The target was a CRISPR-associated endoribonuclease from Alicyclobacillaceae, or possibly one domain of it, with this sequence: MRCRIEMLPKSPLKLPLHYPEIVQGLIYRMLSDKASSTQLHDHGLRQVGGKPVKLFAYSKLLGKYRIDRNNKTISILGSVDLVVTSALDEMVYDLATSLLKADRISLHGTEMQVRQVQLQSYCGRNTHNQIRLLSPVVTYRTITQPNGKKFTQYYKPGTEEFDTLLRQNLALKANALGWQVTSKDVDLSLIPVNAGAIRERIILFHGSPIHAWDGDFRLQGSTKFIELAWNAGLGGKGSSGFGVFDVFSQGR

Its site lay where a helical surface met a strand. The starting design was a 68-residue minibinder: MSQKEKEEDLRVRFKLKEYSGELIDTLKKKEGKEYAKSLLTEILGRIEFLEDAEERRKFLEELKKKYG

Folding the sequences together gives this model.
């Protein structure tokens, strides 16, 4: 399920251009006193013999903005929305309760009024969806070079390698929830609407560059896997501010 | 809305939010998490449509009467 948070800055909000770490800090601070905070910080459900699996994601700050490229800052012009989504509904309820109690919060030294908190559940039924990313999607592998050094390779949407990694990531999330699936069971595909509909974003997180993709896509697969991706985040690094999407409804 | 009306609205809004959050935390411990989730969903849905201090006072008094 999701929490959509409308915030109004009490003074001009100026952030570093690469701000996902700041938003992550806000989310963790709002949950520091809740039982669910251990699941968000300490990985929630774990794979046997594997690495911890994070089951939440968050969006970009959604609103009107102006970028100052010379100073590498972004200024928020008025109200701003943040979407936080999780496959662990209790985490979303605990976050929403904390925000309900908090009239004002601090974001990068700016006081923010919490104007509205909305809960959302996935209600989609289609196996073929047009989606818009609210935070960029990323897939990656860690590769060990012959000299023993490691580097991160990032992949472009619309390639088979991207979809393979997308399926592997979603299978890990499913298995963290006890579903007992393999990546071969995950029938998920992410297809750019066209070449001009997507853009690469290079985002610094803890000083490290992450190569991710923003824009409009077609998302195809079984409804249960689309719902899981909607709840837990699509692709990697959801807990670092990646992989939140909306289902784009075409009116008729 | 006058400055005095805006200040009153903010004060009542804070009281409603504080009471609602403490009520949810209390009832989560007493009645369990599923009850608290249902109550949180109801409260957030009601707060969304409240527009002034009078509506917020009425809702706060409704909650106090039902759960106080």
């Amino acid at each position: 399920m999701r929490c959509r948070i409308e915030m109004l800055p009490k003074s001009p909000l100026k952030l570093p251009l690469h701000y996902p770490e700041i938003v992550q800090g806000l989310i963790y601070r709002m949950l520091s006193d809740k039982a669910s905070s251990t699941q968000l910080h300490d990985h929630g459900l774990r794979q046997v013999g594997g690495k911890p699996v994070k089951l939440f994601a968050y969006s970009k700050l959604l609103g009107k903005y102006r970028i100052d490229r010379n100073n590498k800052t972004i200024s928020i012009l008025g109200s701003v929305d943040l979407v936080v989504t999780s496959a662990l509904d209790e985490m979303v309820y605990d976050l929403a309760t904390s925000l309900l109690k908090a009239d004002r919060i601090s974001l990068h030294g700016t006081e923010m009024q919490v104007r509205q908190v909305q809960l959302q559940s996935y209600c989609g039924r289609n196996t073929h969806n047009q989606i818009r990313l609210l935070s960029p999607v990323v897939t990656y592998r860690t590769i060990t070079q012959p000299n023993g050094k490691k580097f991160t390779q990032y992949y472009k949407p619309g390639t088979e390698e991207f979809d393979t990694l997308l399926r592997q990531n979603l299978a890990l999330k499913a298995n963290a929830l006890g579903w007992q699936v393999t990546s071969k069971d995950v029938d998920l595909s992410l297809i750019p609407v066209n070449a001009g509909a997507i853009r690469e974003r290079i985002i610094l997180f803890h000083g490290s560059p992450i190569h991710a993709w923003d824009g409009d896509f077609r998302l195809q697969g079984s409804t249960k896997f689309i719902e899981l991706a909607w709840n837990a985040g699509l692709g990697g690094k959801g807990s670092s501010g990646f992989g939140v999407f909306d289902v784009f409804s075409q009116g008729r | 809305m006058s400055q005095k009306e805006k200040e009153e609205d903010l004060r009542v809004r804070f009281k409603l939010k504080e009471y609602s959050g403490e009520l949810i935390d209390t009832l989560k411990k007493k009645e369990g998490k599923e009850y608290a989730k249902s109550l949180l969903t109801e409260i957030l849905g009601r707060i969304e449509f409240l527009e002034d201090a009078e509506e917020r006072r009425k809702f706060l008094e409704e909650l106090k009467k039902k759960y106080g």

On the target, the helical side presented Lys34, Glu90, Tyr93, Asp94, Thr97, Leu100 and Lys101, a loop carried Asp103, and the strand contributed Gln113 through Leu119. The binder met this surface with two helices. All structures and outcomes described here were computed, and none was measured in an experiment.

The first mutant combined K17M in helix 1 with E48M in helix 2, and predicted binding was reduced. The binder's Lys17 had rested on Leu100, formed a salt bridge with Asp103 and hydrogen-bonded to the backbone of Val114, while its Glu48 had hydrogen-bonded to Gln116 and Gln118. Methionine could not replace those polar links, but the mutant had no reliable modelled placement, and neither change could be blamed alone.

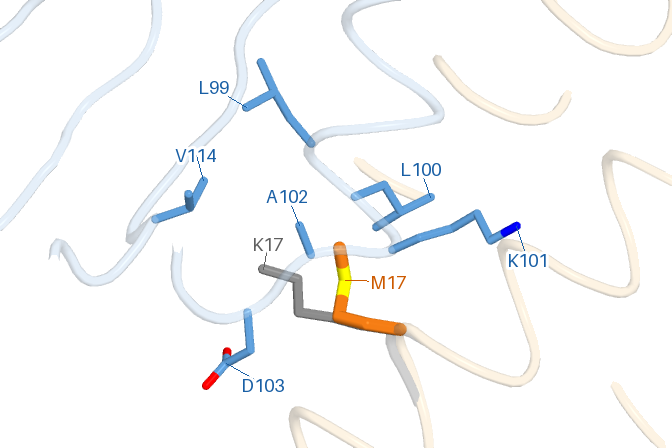
K17M laid onto the earlier pose near target Leu100, Asp103 and Val114, with the old side chain gray, the new one orange and target residues blue. Each close-up shows one of several predicted models, with close polar atoms joined by dashes; the text counts only contacts that most of the models share.

With K37N in helix 2 of the starting design, computed binding went down. The lysine had lain against the target's Glu90 and Tyr93. A shorter side chain may have lost that packing in this setting, though the complex was too uncertain to tell.

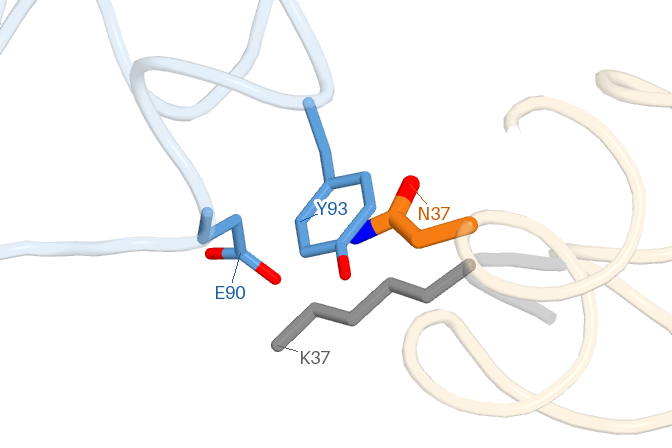
K37N laid onto the earlier pose, beside target Glu90 and Tyr93.

The pair E22V and I24R, both in helix 1, was predicted to be deleterious. The binder's Glu22 had formed a salt bridge with Lys101, and its Ile24 had leaned on Thr97. Removing an acid and adding a base near a target lysine could both have been costly, but no dependable arrangement emerged to show this.

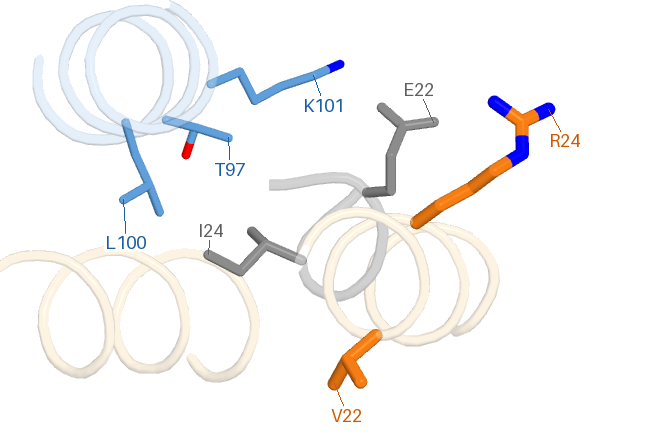
E22V and I24R laid onto the earlier pose, with target Thr97, Leu100 and Lys101.

Next came R13M with F14N in helix 1, and predicted binding was improved. Arg13 had bonded to the target's Asp103 and Val114 backbone, whereas Met13 lay against Arg115. Phe14 had pressed on Asp103, whereas Asn14 hydrogen-bonded to Gln113. Elsewhere the binder gained packing from Leu10 to Gln113 and from Asp25 to Lys101, but lost Lys17's salt bridge to Asp103 and Glu48's hydrogen bond to Gln116. An uncharged neighbor may have suited Arg115, and an amide Gln113, though the two effects were not separated. Both changes were carried forward.

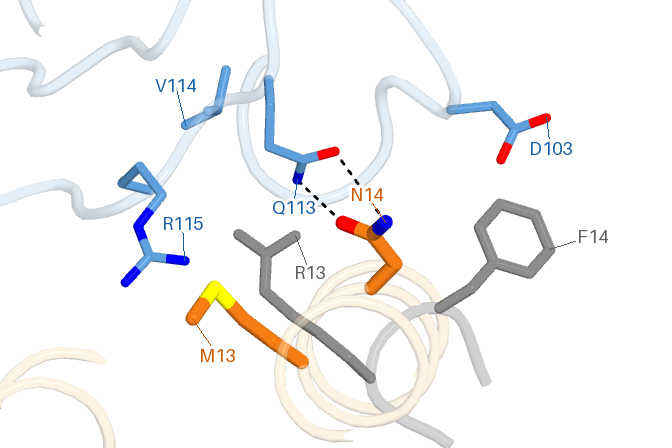
R13M and F14N with target Asp103, Gln113, Val114 and Arg115.

D25E, in helix 1, was predicted to diminish binding relative to the best design so far. Aspartate had made salt bridges with the target's Lys34 and Lys101, while glutamate only lay against Thr97 and Lys101. The charge was the same, so the extra methylene probably carried it out of position.

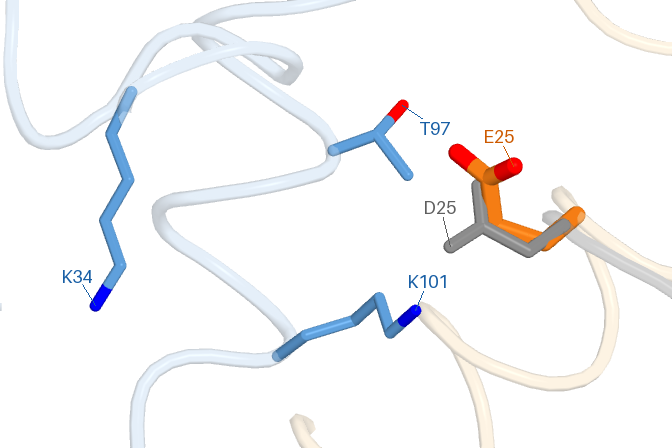
D25E with target Lys34, Thr97 and Lys101.

When E18K was made in helix 1, computed binding went up sharply. Glu18 had sat close to the target's Asp103, one negative charge facing another, and Lys18 formed a salt bridge with it. Turning a repulsion into an attraction likely explained the size of the gain. This mutant became the best design so far.

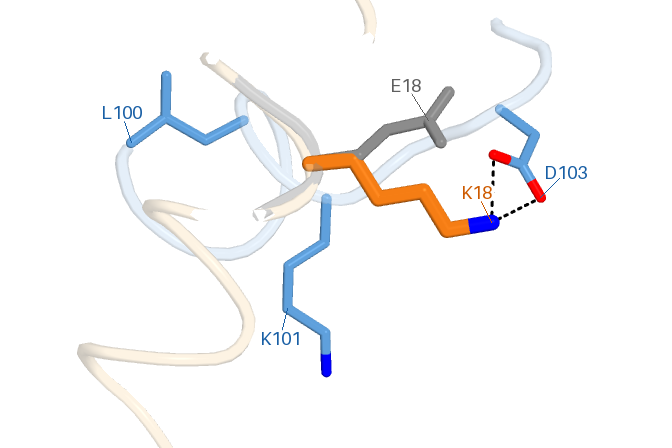
E18K with target Leu100, Lys101 and Asp103.

K37I was predicted to be very harmful. In the best design so far, Lys37 formed a salt bridge with the target's Glu90 and rested on Tyr93. Isoleucine kept the contact with the tyrosine but offered nothing to the acid, suggesting that Glu90 needed a polar partner here.

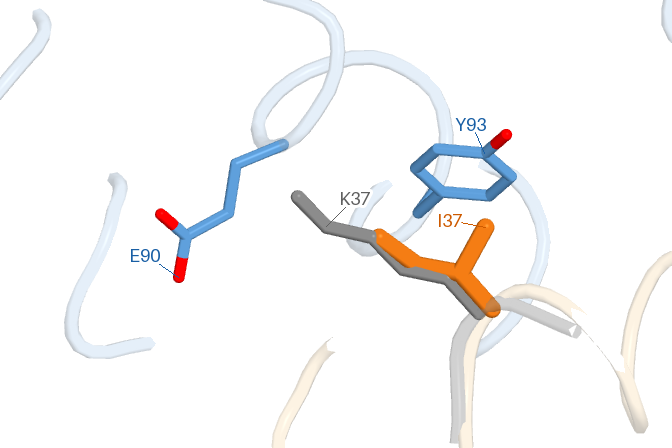
K37I with target Glu90 and Tyr93.

L10I, in helix 1, left predicted binding essentially unchanged and was not kept. Leucine had packed against the target's Gln113, which isoleucine only grazed. That packing apparently contributed little.

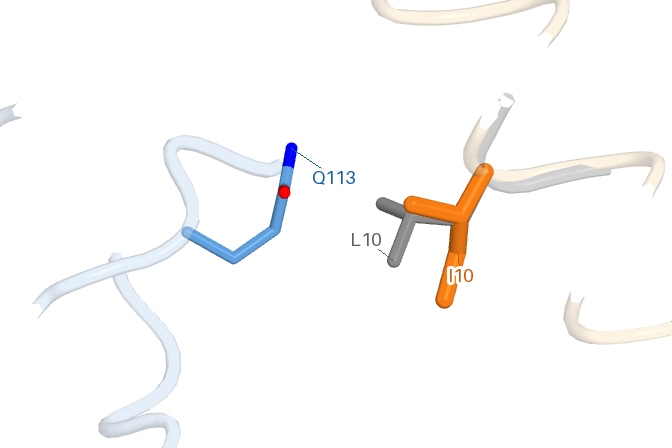
L10I beside target Gln113.

S20V, further along the same helix, was predicted to be neutral. Serine and valine each just brushed the target's Leu100, so the added hydrophobic surface probably went unused. A hydrogen bond appeared between the binder's Thr41 and the target's Tyr93 without evident benefit, and serine stayed.

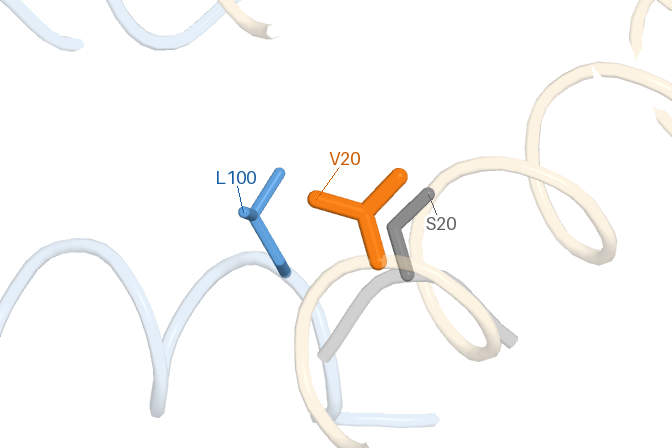
S20V beside target Leu100.

K17M was then made alone and was predicted to be harmless. Lys17, which by now had no salt bridge to the target's Asp103, contacted Leu100 and hydrogen-bonded to the Val114 backbone. Methionine lost that bond but lay against Leu100, Val114 and Arg115. The binder's Leu10 also reached Arg115, and its Lys18 gained a backbone-to-backbone hydrogen bond with Leu100. These contacts seemed to offset the loss, but the change was not adopted.

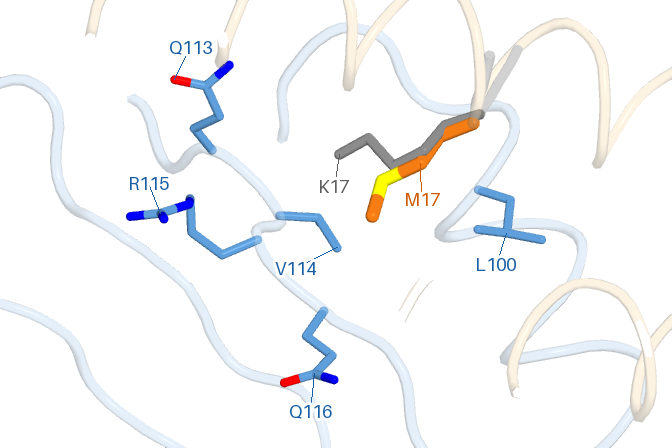
K17M with target Leu100, Val114 and Arg115.

Computed binding held about level with D25H. The salt bridges to the target's Lys34 and Lys101 gave way to packing against Ala35 and Lys101 and a hydrogen bond to Lys101. Taken with D25E, this suggested that a well-placed polar bond mattered more here than negative charge itself. Aspartate was retained.

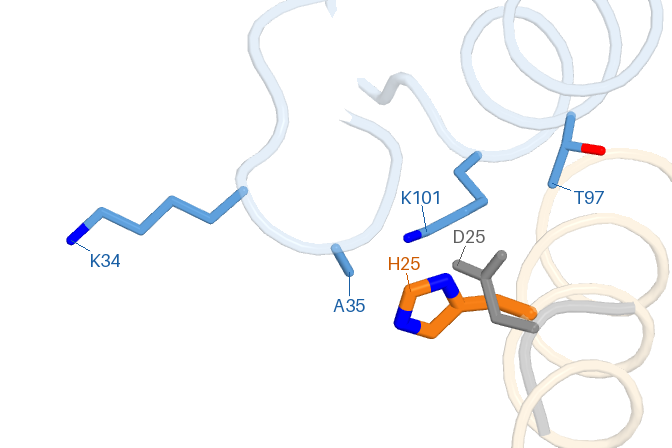
D25H with target Lys34, Ala35 and Lys101.

E48P was predicted to be deleterious. Glutamate had touched and hydrogen-bonded to the target's Gln118, whereas proline sat against Gln116, and the bond from the binder's Asn14 to Gln113 also disappeared. Besides these losses, proline lacks a backbone amide hydrogen and may have distorted helix 2.

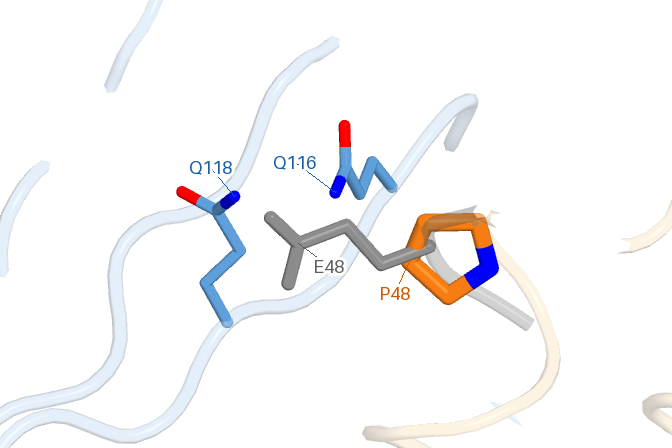
E48P with target Gln116 and Gln118.

For G21L together with E48R, predicted binding was greatly reduced. Gly21, in helix 1, had lightly touched the target's Thr97, Leu100 and Lys101, and Glu48 had bonded to Gln118. The mutant could not be placed with any certainty. Leucine may have crowded the target's helix, although the charge reversal at position 48 could also have been responsible.

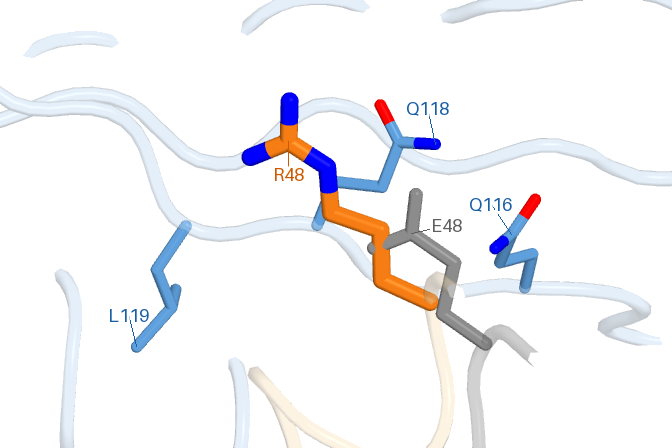
E48R with target Gln116, Gln118 and Leu119.

After E22D, computed binding went down. Glu22 at this stage lay against the target's Lys101, and the shorter aspartate formed a salt bridge with it. That would ordinarily look favorable, so the contacts did not explain the result.

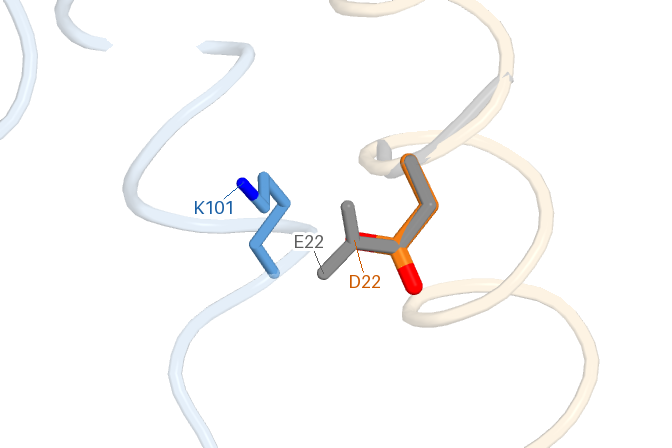
E22D beside target Lys101.

K37N, made this time on the best design so far, was predicted to boost binding and was kept. Asparagine replaced the salt bridge to the target's Glu90 with a hydrogen bond and still rested on Tyr93, preserving a polar link that isoleucine had lacked. The same change had been unfavorable in the starting design. The intervening changes in helix 1 may have steadied or shifted the binder enough for a shorter side chain to serve, though the contacts did not show why it surpassed lysine.

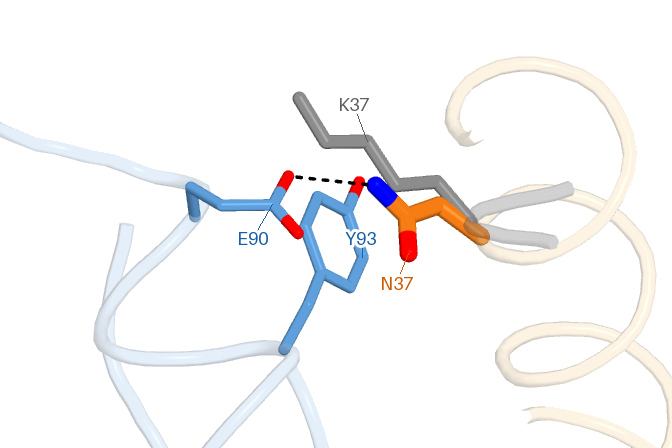
K37N with target Glu90 and Tyr93.

Combining G21Y with L44M was predicted to be strongly deleterious. Leu44, in helix 2, had nestled among the target's Leu100, Val117 and Leu119, and Gly21 had skimmed Thr97, Leu100 and Lys101. No trustworthy complex was obtained. Tyrosine, like leucine, may have been too bulky for position 21, or methionine may have fitted the hydrophobic patch less well, but neither change was tested alone.

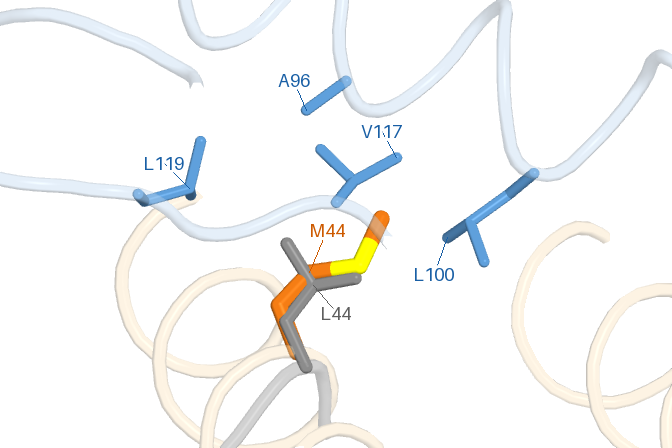
L44M with target Ala96, Leu100, Val117 and Leu119.

The best design overall carried R13M, F14N, E18K and K37N. Its predicted binding was greatly improved over the start, and its interface was modelled with confidence. Its sequence was: MSQKEKEEDLRVMNKLKKYSGELIDTLKKKEGKEYANSLLTEILGRIEFLEDAEERRKFLEELKKKYG

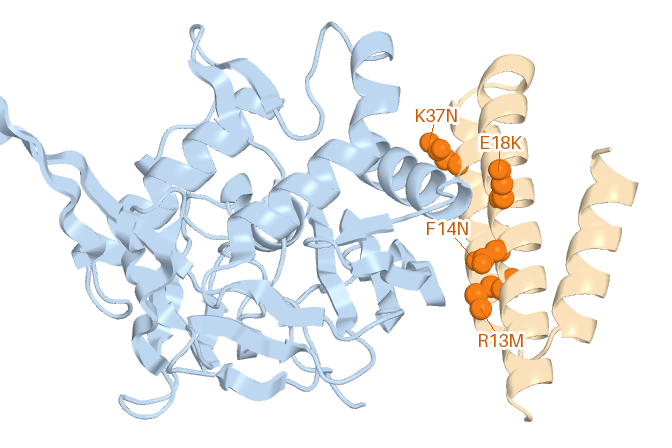
The final complex, with the target pale blue, the binder pale orange and the side chains that differ from the start as orange spheres.

Taken together, the predictions favored a binder with hydrophobic contacts flanked by well-matched polar groups. Leu44 covered the target's Leu100, Val117 and Leu119, with Leu40 on Tyr93 and Ile24 on Thr97, although none of these was varied alone. The clearest preference was for a positive side chain at binder position 18, opposite Asp103. Position 37 called for a polar group that could bond to Glu90 while resting on Tyr93, with asparagine preferred only after helix 1 had changed. Methionine at 13 and asparagine at 14 were favored as a pair beside Arg115 and Gln113. Position 25 accepted aspartate or histidine bonded to Lys101, while positions 10, 17 and 20 tolerated the single changes tried.

The predictions disfavored an acid at binder position 18, isoleucine at 37, proline at 48, a longer acid at 25 and a shorter one at 22. They also gave reason to keep position 21 small, though that evidence came only from paired changes.